# A helical minibinder against a bacterial RES domain-containing protein

The binder covers an arginine-rich surface of a bacterial RES domain-containing protein, where short helical stretches and neighbouring loops mix positive charges with small nonpolar patches. Every statement about binding here rests on computed structures and outcomes, not on experiment.

Target sequence: MRLWRLTAWPSKGRAFDGLASARSPGRWNQRGRPTVYAASSVALAVLEIVVQSGSAPLLGYHAYPIDVPDGLIVRFDRTRLSPAWRSVAGRDECRVFGEAWRSEAAHSLGLMVPSAVIPEAYTAGDWCVVLDRTHGRWSEAAIGEPIALDLDQRIVALLGR

Starting binder, 63 residues: MKKLTKKEFEEINKEFLKFFQWYEKNKGKFGKKIRKILDELNEEVLELSEEVEKEYKKQLKAQ

Folding the sequences together gives this model.
Amino acid sequence: MRLWRLTAWPSKGRAFDGLASARSPGRWNQRGRPTVYAASSVALAVLEIVVQSGSAPLLGYHAYPIDVPDGLIVRFDRTRLSPAWRSVAGRDECRVFGEAWRSEAAHSLGLMVPSAVIPEAYTAGDWCVVLDRTHGRWSEAAIGEPIALDLDQRIVALLGR
Amino acid sequence: MKKLTKKEFEEINKEFLKFFQWYEKNKGKFGKKIRKILDELNEEVLELSEEVEKEYKKQLKAQ
């Protein structure tokens, strides 16, 4: 499965260490849990960052491809989510589910989750994947060379305002 | 004292990750008292990782 991670870090080691999310938790991890967030497409990854960062122009960002064996990714059962799971308050329930996943003795390297930004009904091929950076099989993920993001200048101008 | 090279900084981050991997693997093997101590240590290591990153960024800017 090919995934995409956008970051300002110019090295694979920093781009995928998961330490930023351990300090400032994402939607699916608790504090202290090194976690890597990736998306099925660069377009979804951009939207995820824009929502999280606000008007950040993404200058100096790179798109890192990462290939994770499909057998190391498990789909989250979204029917367990409350109707308000996409809200700010809904982050608490998502973090509980993420913690339950990585506390299982044989948990997968990755958890495929719906995006809070774009309803799954509109994006039949778009999803997010939460990767446990501390997983014993992390080395089976293949991180590719980064590509400068180079967004259209009209997009850069809109994000800068 | 000594400036951190890019390679040294990345190696230090790998040691932090090794600690978090050990913690995740082993935290459930202990009773509540020891588990609480390990949880506190995990938080301290996370804070130390942040301080190391701040110092490295400061060194880069001072060039």

Binder helix 1 runs past target R14, L19, P34, R133 and T134, while helix 2 faces target A22, R23 and R31. Each step modifies the incumbent, the best design so far, and is compared with it. Residues belong to the binder unless marked as the target's.

## 1. E50Q

E50Q likely makes a poorer binder than the starting design. In helix 2, E50 lies against target R23, whereas the glutamine variant cannot be placed on the target with confidence. Removing negative charge beside an arginine may contribute. E50 stays.

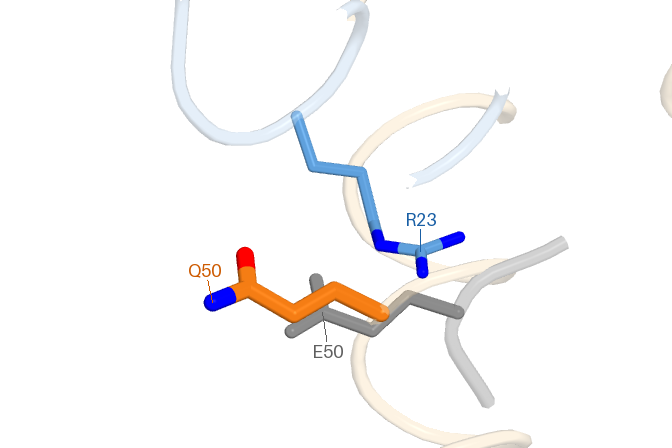
E50Q beside target R23, with the old side chain in gray, the new one in orange and target residues in blue. In every panel, a dashed line is a polar contact in that particular model; the text follows the consensus of the predictions, so the two can differ.

## 2. N42H

In this binder, N42H is predicted to boost binding. The helix 2 asparagine only grazes target G32; histidine rests against that loop glycine and hydrogen-bonds to its backbone. Glycine leaves its backbone accessible, which plausibly suits a flat, polar ring. Although E24 loses contact with target T134, N42H is carried forward.

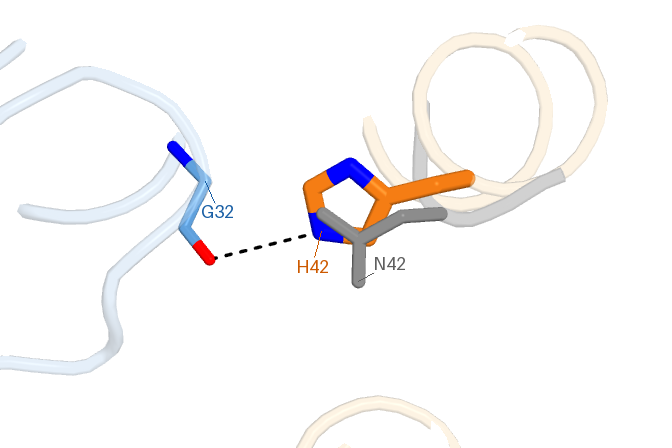
N42H beside target G32.

## 3. L17R

The modelled consequence of L17R for complex formation is a large loss. L17, in helix 1, sits against target R133, and the variant has no reliable docked position. Exchanging a nonpolar side chain for a positive one next to an arginine probably disrupts packing and adds repulsion. Leucine stays.

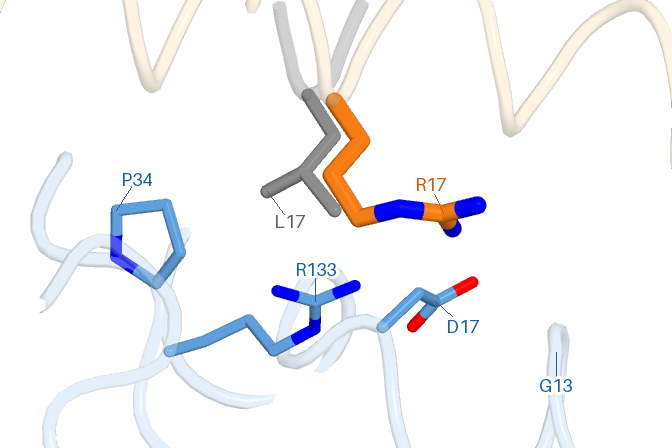
L17R with target G13, D17, P34 and R133.

## 4. K6R

With K6R, the target is expected to be held more tightly. Lysine and arginine alike merely brush target P10 from helix 1, so local contacts do not explain the gain. Elsewhere, Y56 comes to lie against target W9. K6R joins the incumbent.

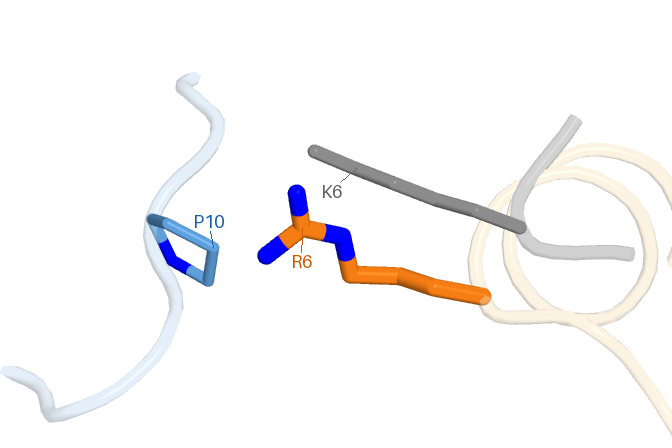
K6R near target P10.

## 5. L17D

The prediction is that L17D greatly weakens binding. The incumbent's leucine contacts target D17 and R133, while the aspartate variant yields no dependable complex. Since either charge fares badly here, the shared problem is probably the loss of leucine's nonpolar packing. The substitution is dropped.

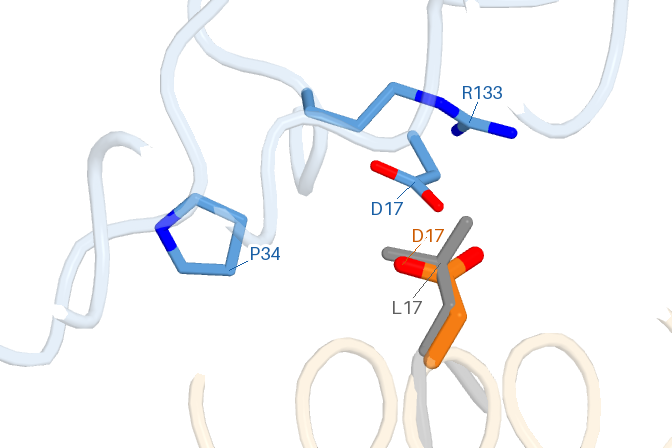
L17D, with the variant laid onto the earlier design's pose, near target D17, P34 and R133.

## 6. F16I

F16I improves predicted binding. Phenylalanine in helix 1 hardly reaches target L19, but isoleucine settles against it. The branched aliphatic side chain, though smaller, appears to fit this leucine better than the ring does. F16I is retained.

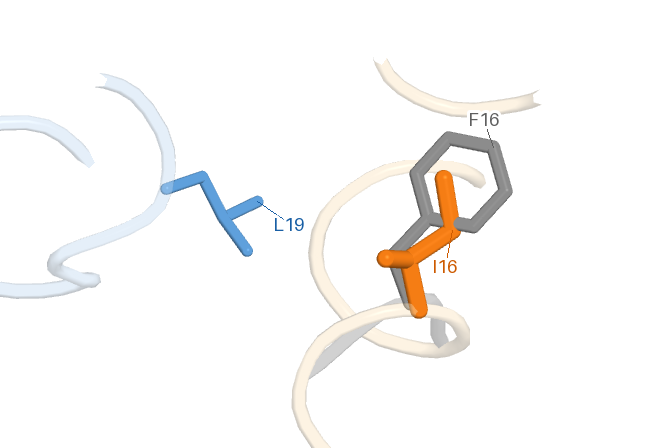
F16I beside target L19.

## 7. E53Q

E53Q likely gives a far poorer binder than the incumbent. From helix 2, E53 forms salt bridges with target R14 and R23; with glutamine, the binder's placement becomes uncertain. The amide keeps the size but not the charge, suggesting that charge pairing anchors this region. E53 stays.

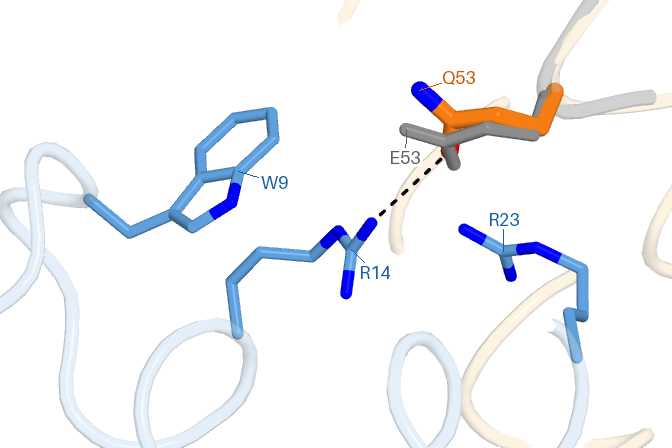
E53Q with target W9, R14 and R23.

## 8. S49Q

In this design, S49Q sharply reduces computed binding. Serine in helix 2 both touches and hydrogen-bonds to target R23. Glutamine keeps a hydrogen bond and reaches target L19, and L17 gains target P34. However, I16 loses target L19, L46 loses target G32, and E53 no longer nestles against target R23. Glutamine may unsettle its neighbours without offering enough in return, and serine stays.

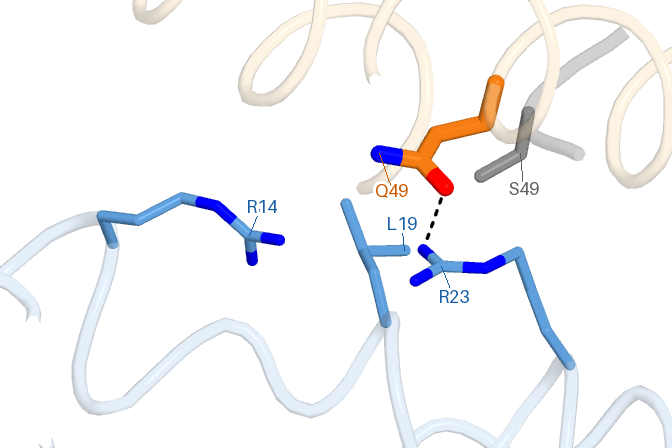
S49Q with target R14, L19 and R23.

## 9. E50D, E53Q and K61A

For E50D, E53Q and K61A together, the predicted consequence is a loss. Positions 50 and 53 still touch target R23, but D50 lacks the salt bridge E50 now makes to target R31, and Q53 lacks those to target R14 and R23. Position 61 makes no lasting contact either way. Step 7 makes E53Q the likeliest cause, though it is not isolated here. None is kept.

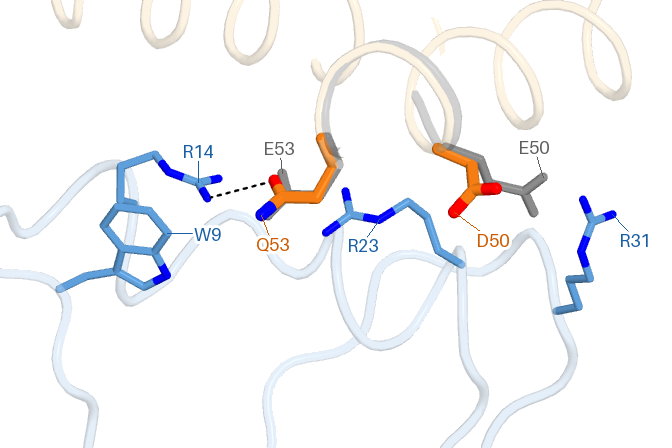
E53Q and E50D with target W9, R14, R23 and R31.

## 10. Q21I, F30V and E50D

With Q21I, F30V and E50D, the target is predicted to be held more tightly. Isoleucine in helix 1 meets target T134 as glutamine did, and loop position 30 stays clear of the target. D50 preserves the contact with target R23 and the salt bridge to target R31. These similar contacts do not explain the gain, and no single substitution can be credited. All three enter the incumbent.

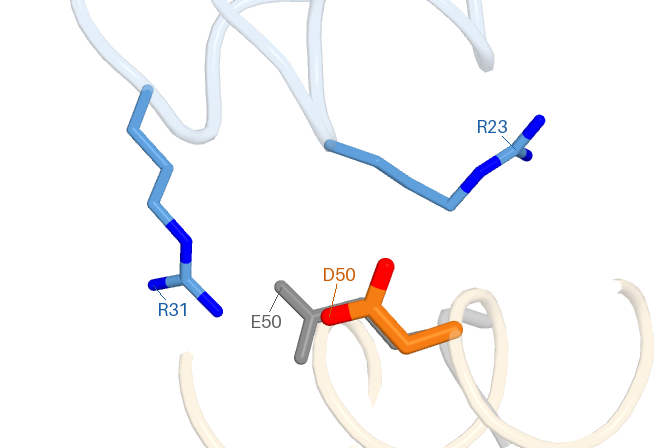
E50D with target R23 and R31.

## 11. I21P

The expectation is that I21P weakens binding. Proline still touches target T134, and E10 and N13 gain hydrogen bonds to target S11 and R14, respectively. Meanwhile F9 leaves target R14, E24 loses a regained contact with target T134, and K27 moves away from the like-charged target R33. Proline lacks a backbone amide hydrogen and may distort helix 1. I21 stays.

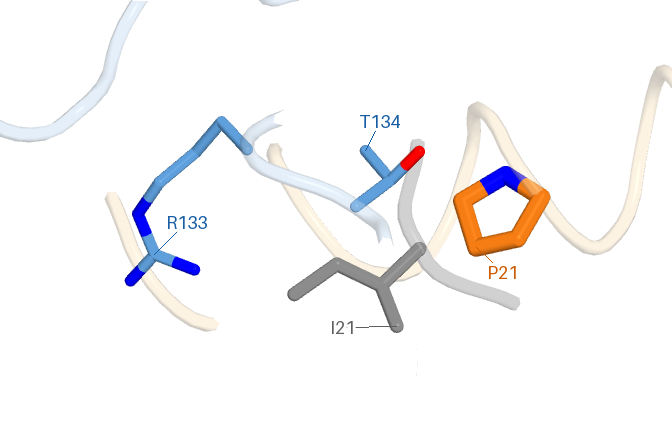
I21P near target R133 and T134.

## 12. H42Y, E43D and L46A

H42Y, E43D and L46A together greatly weaken modelled binding. In the incumbent, H42 bonds to the target G32 backbone, E43 pairs with target R31, and L46 nestles among target A22, R23, R31 and G32. The variant has no trustworthy placement. Alanine could leave a cavity, but the three helix 2 changes cannot be separated, and all are discarded.

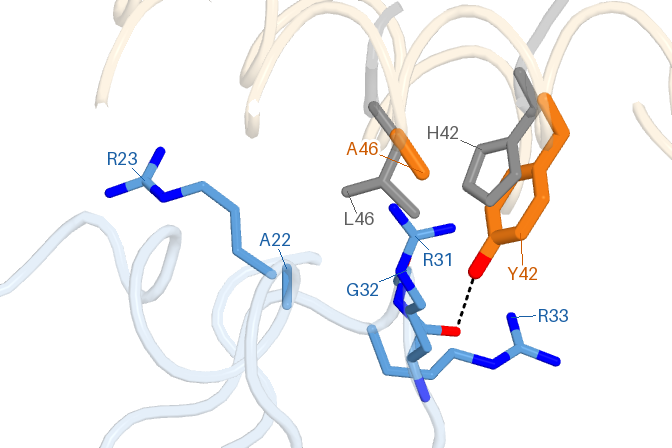
H42Y and L46A with target A22, R23, R31, G32 and R33.

## 13. E43Q, S49E and D50V

E43Q, S49E and D50V likely leave the binder on par with the incumbent. Positions 43 and 50 give up their salt bridges to target R31, although V50 still touches target R23. E49 replaces serine's hydrogen bond to target R23 with a salt bridge and reaches target L19, which I16 loses. E47 takes over pairing with target R31, E10 meets target R14, and K57 nears the like-charged target R23.

Relocated negative charges may offset the losses, which could explain why glutamate is tolerated at position 49 here when glutamine alone is not. The incumbent is unchanged.

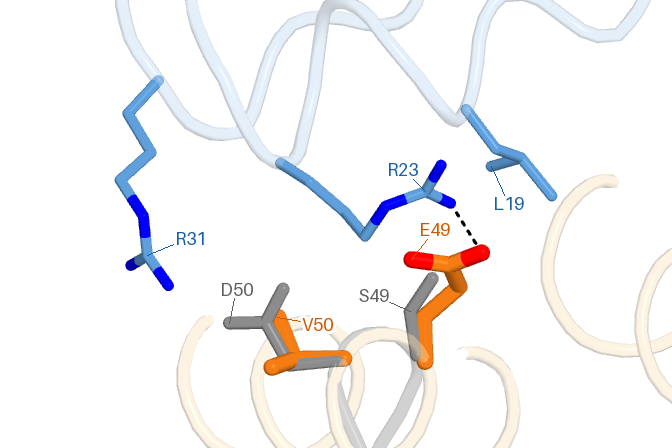
S49E and D50V with target L19, R23 and R31.

## 14. I21Y

In this binder, I21Y is predicted to reduce binding substantially. Tyrosine keeps isoleucine's contact with target T134 and extends to target G136. E10, L17 and Y56 gain contacts with target S11, P34 and W9, respectively, while E24 loses target T134. The ring may be too bulky for this loop, but the contacts do not account for so large a loss. I21 stays.

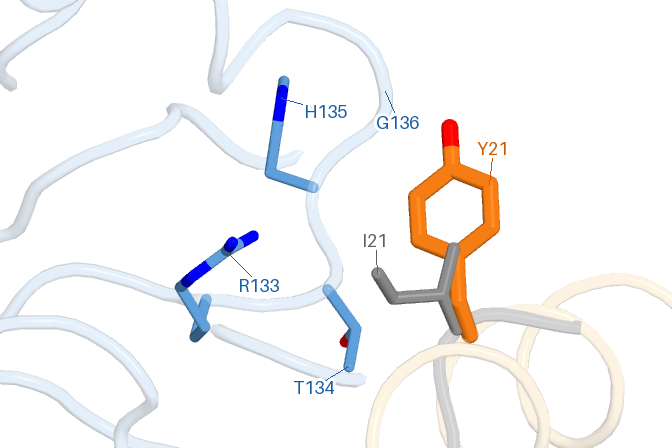
I21Y with target R133, T134, H135 and G136.

## 15. E10Y, L17N and H42Q

The computed effect of E10Y, L17N and H42Q on complex formation is a large loss. Y10 in helix 1 covers target S11 and R14, where glutamate only skimmed the serine. N17 hydrogen-bonds to target R133 and the target D17 backbone. Q42 keeps the bond to target G32 but lacks histidine's packing. F9 gains target W9, and E53 lies less closely against target R23. Polar bonds may be poor compensation for leucine, although no substitution is isolated. None is adopted.

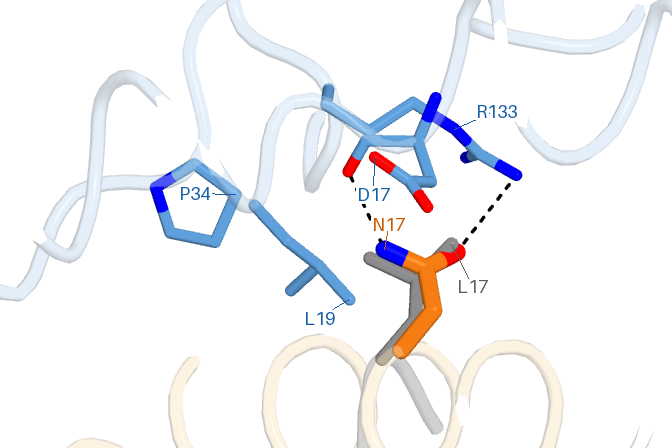
L17N with target D17, L19, P34 and R133.

## 16. Y56L

With Y56L, the target is expected to be held about equally tightly. Y56, in helix 2, has no stable contact in the current incumbent. Leucine reaches target W9, as does L60, but F9 loses target R14. These changes may cancel, and tyrosine is kept.

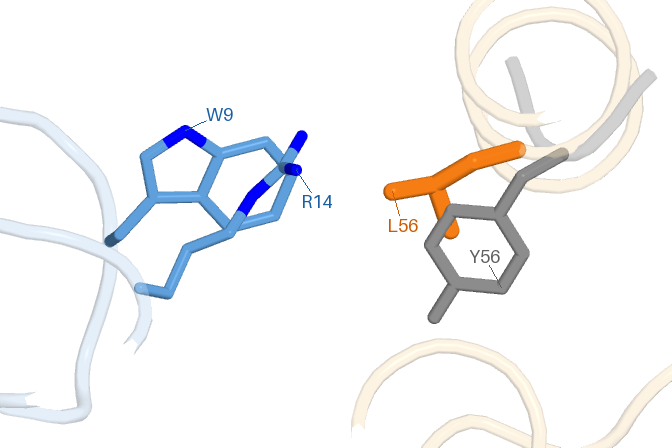
Y56L near target W9 and R14.

## 17. L17F

The prediction is that L17F weakens binding. Phenylalanine contacts target D17 and R133, as leucine does, while N13 shifts from target L19 to target R14. The loss is milder than with the charged replacements, suggesting that nonpolar character helps but shape also matters. L17 stays.

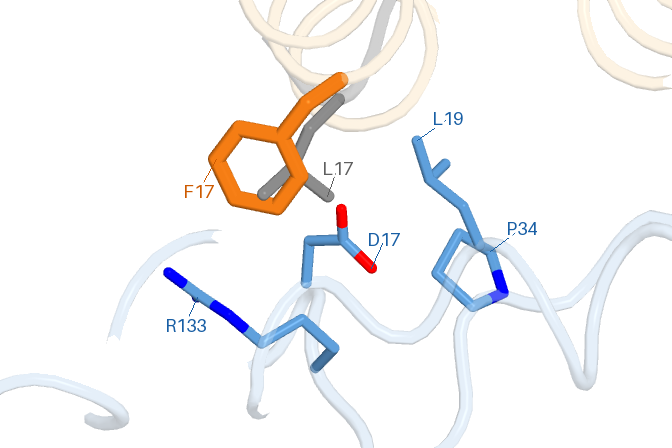
L17F with target D17, L19, P34 and R133.

## 18. F9L

F9L has little effect on predicted binding. The helix 1 phenylalanine lies against target R14; leucine makes no persistent contact, and Y56 picks up target W9. The ring's contact seems dispensable, but without a gain F9 remains.

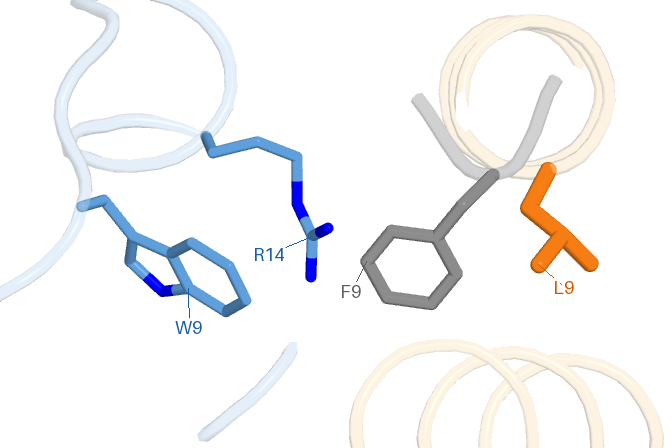
F9L near target W9 and R14.

## 19. F20I, I21H and L46S

F20I, I21H and L46S likely make a far poorer binder than the incumbent. Beforehand, F20 spans target L19 and P34, I21 meets target T134, and L46 lies among target A22, R23, R31 and G32. The variant cannot be docked with confidence. Reduced nonpolar packing on both helices is a plausible cause, though individual effects are unknown. All three are dropped.

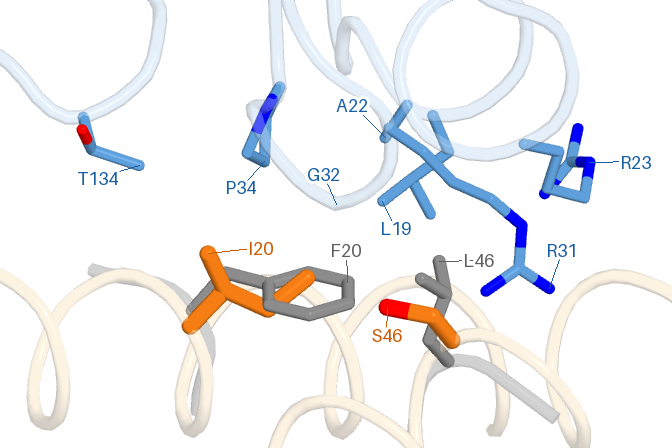
F20I and L46S with target L19, A22, R23, R31, G32, P34 and T134.

## The final design and what the target favors

The best design, from step 10, carries K6R, F16I, Q21I, F30V, N42H and E50D. Its interface is modelled with confidence, and it is predicted to bind far better than the start.

Final sequence: MKKLTRKEFEEINKEILKFFIWYEKNKGKVGKKIRKILDELHEEVLELSDEVEKEYKKQLKAQ

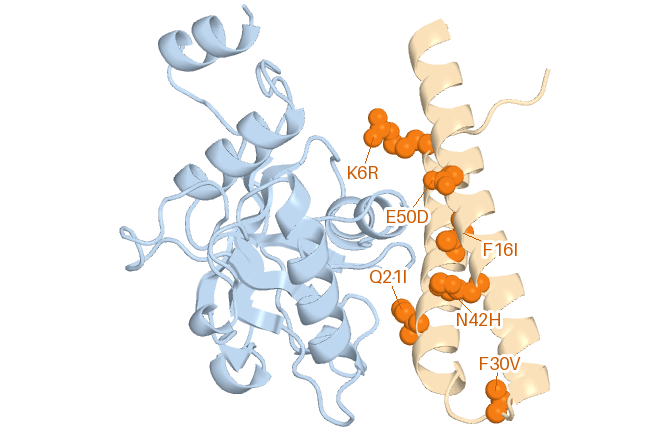
The final complex, with the target in pale blue, the binder in pale orange and side chains that differ from the start as orange spheres.

On helix 1, the predictions favor aliphatic side chains: isoleucine at 16 against target L19, and leucine at 17 against target D17 and R133. F20 and I21 extend this face over target P34 and T134, though their support comes partly or wholly from combined substitutions. Contacts near target W9 appear to matter less.

On helix 2, they favor histidine at 42 against target G32 and glutamate at 53 between target R14 and R23. L46 occupies the space beside target A22, and both combinations that shrink it fare badly. Acidic partners for target R31, here E43 and D50, appear useful but relocatable.

The predictions argue against charged or aromatic residues at 17, proline or tyrosine at 21, and lone glutamine substitutions at 49, 50 or 53. Added contacts do not by themselves signal better predicted binding, especially when existing packing or charge pairing is lost.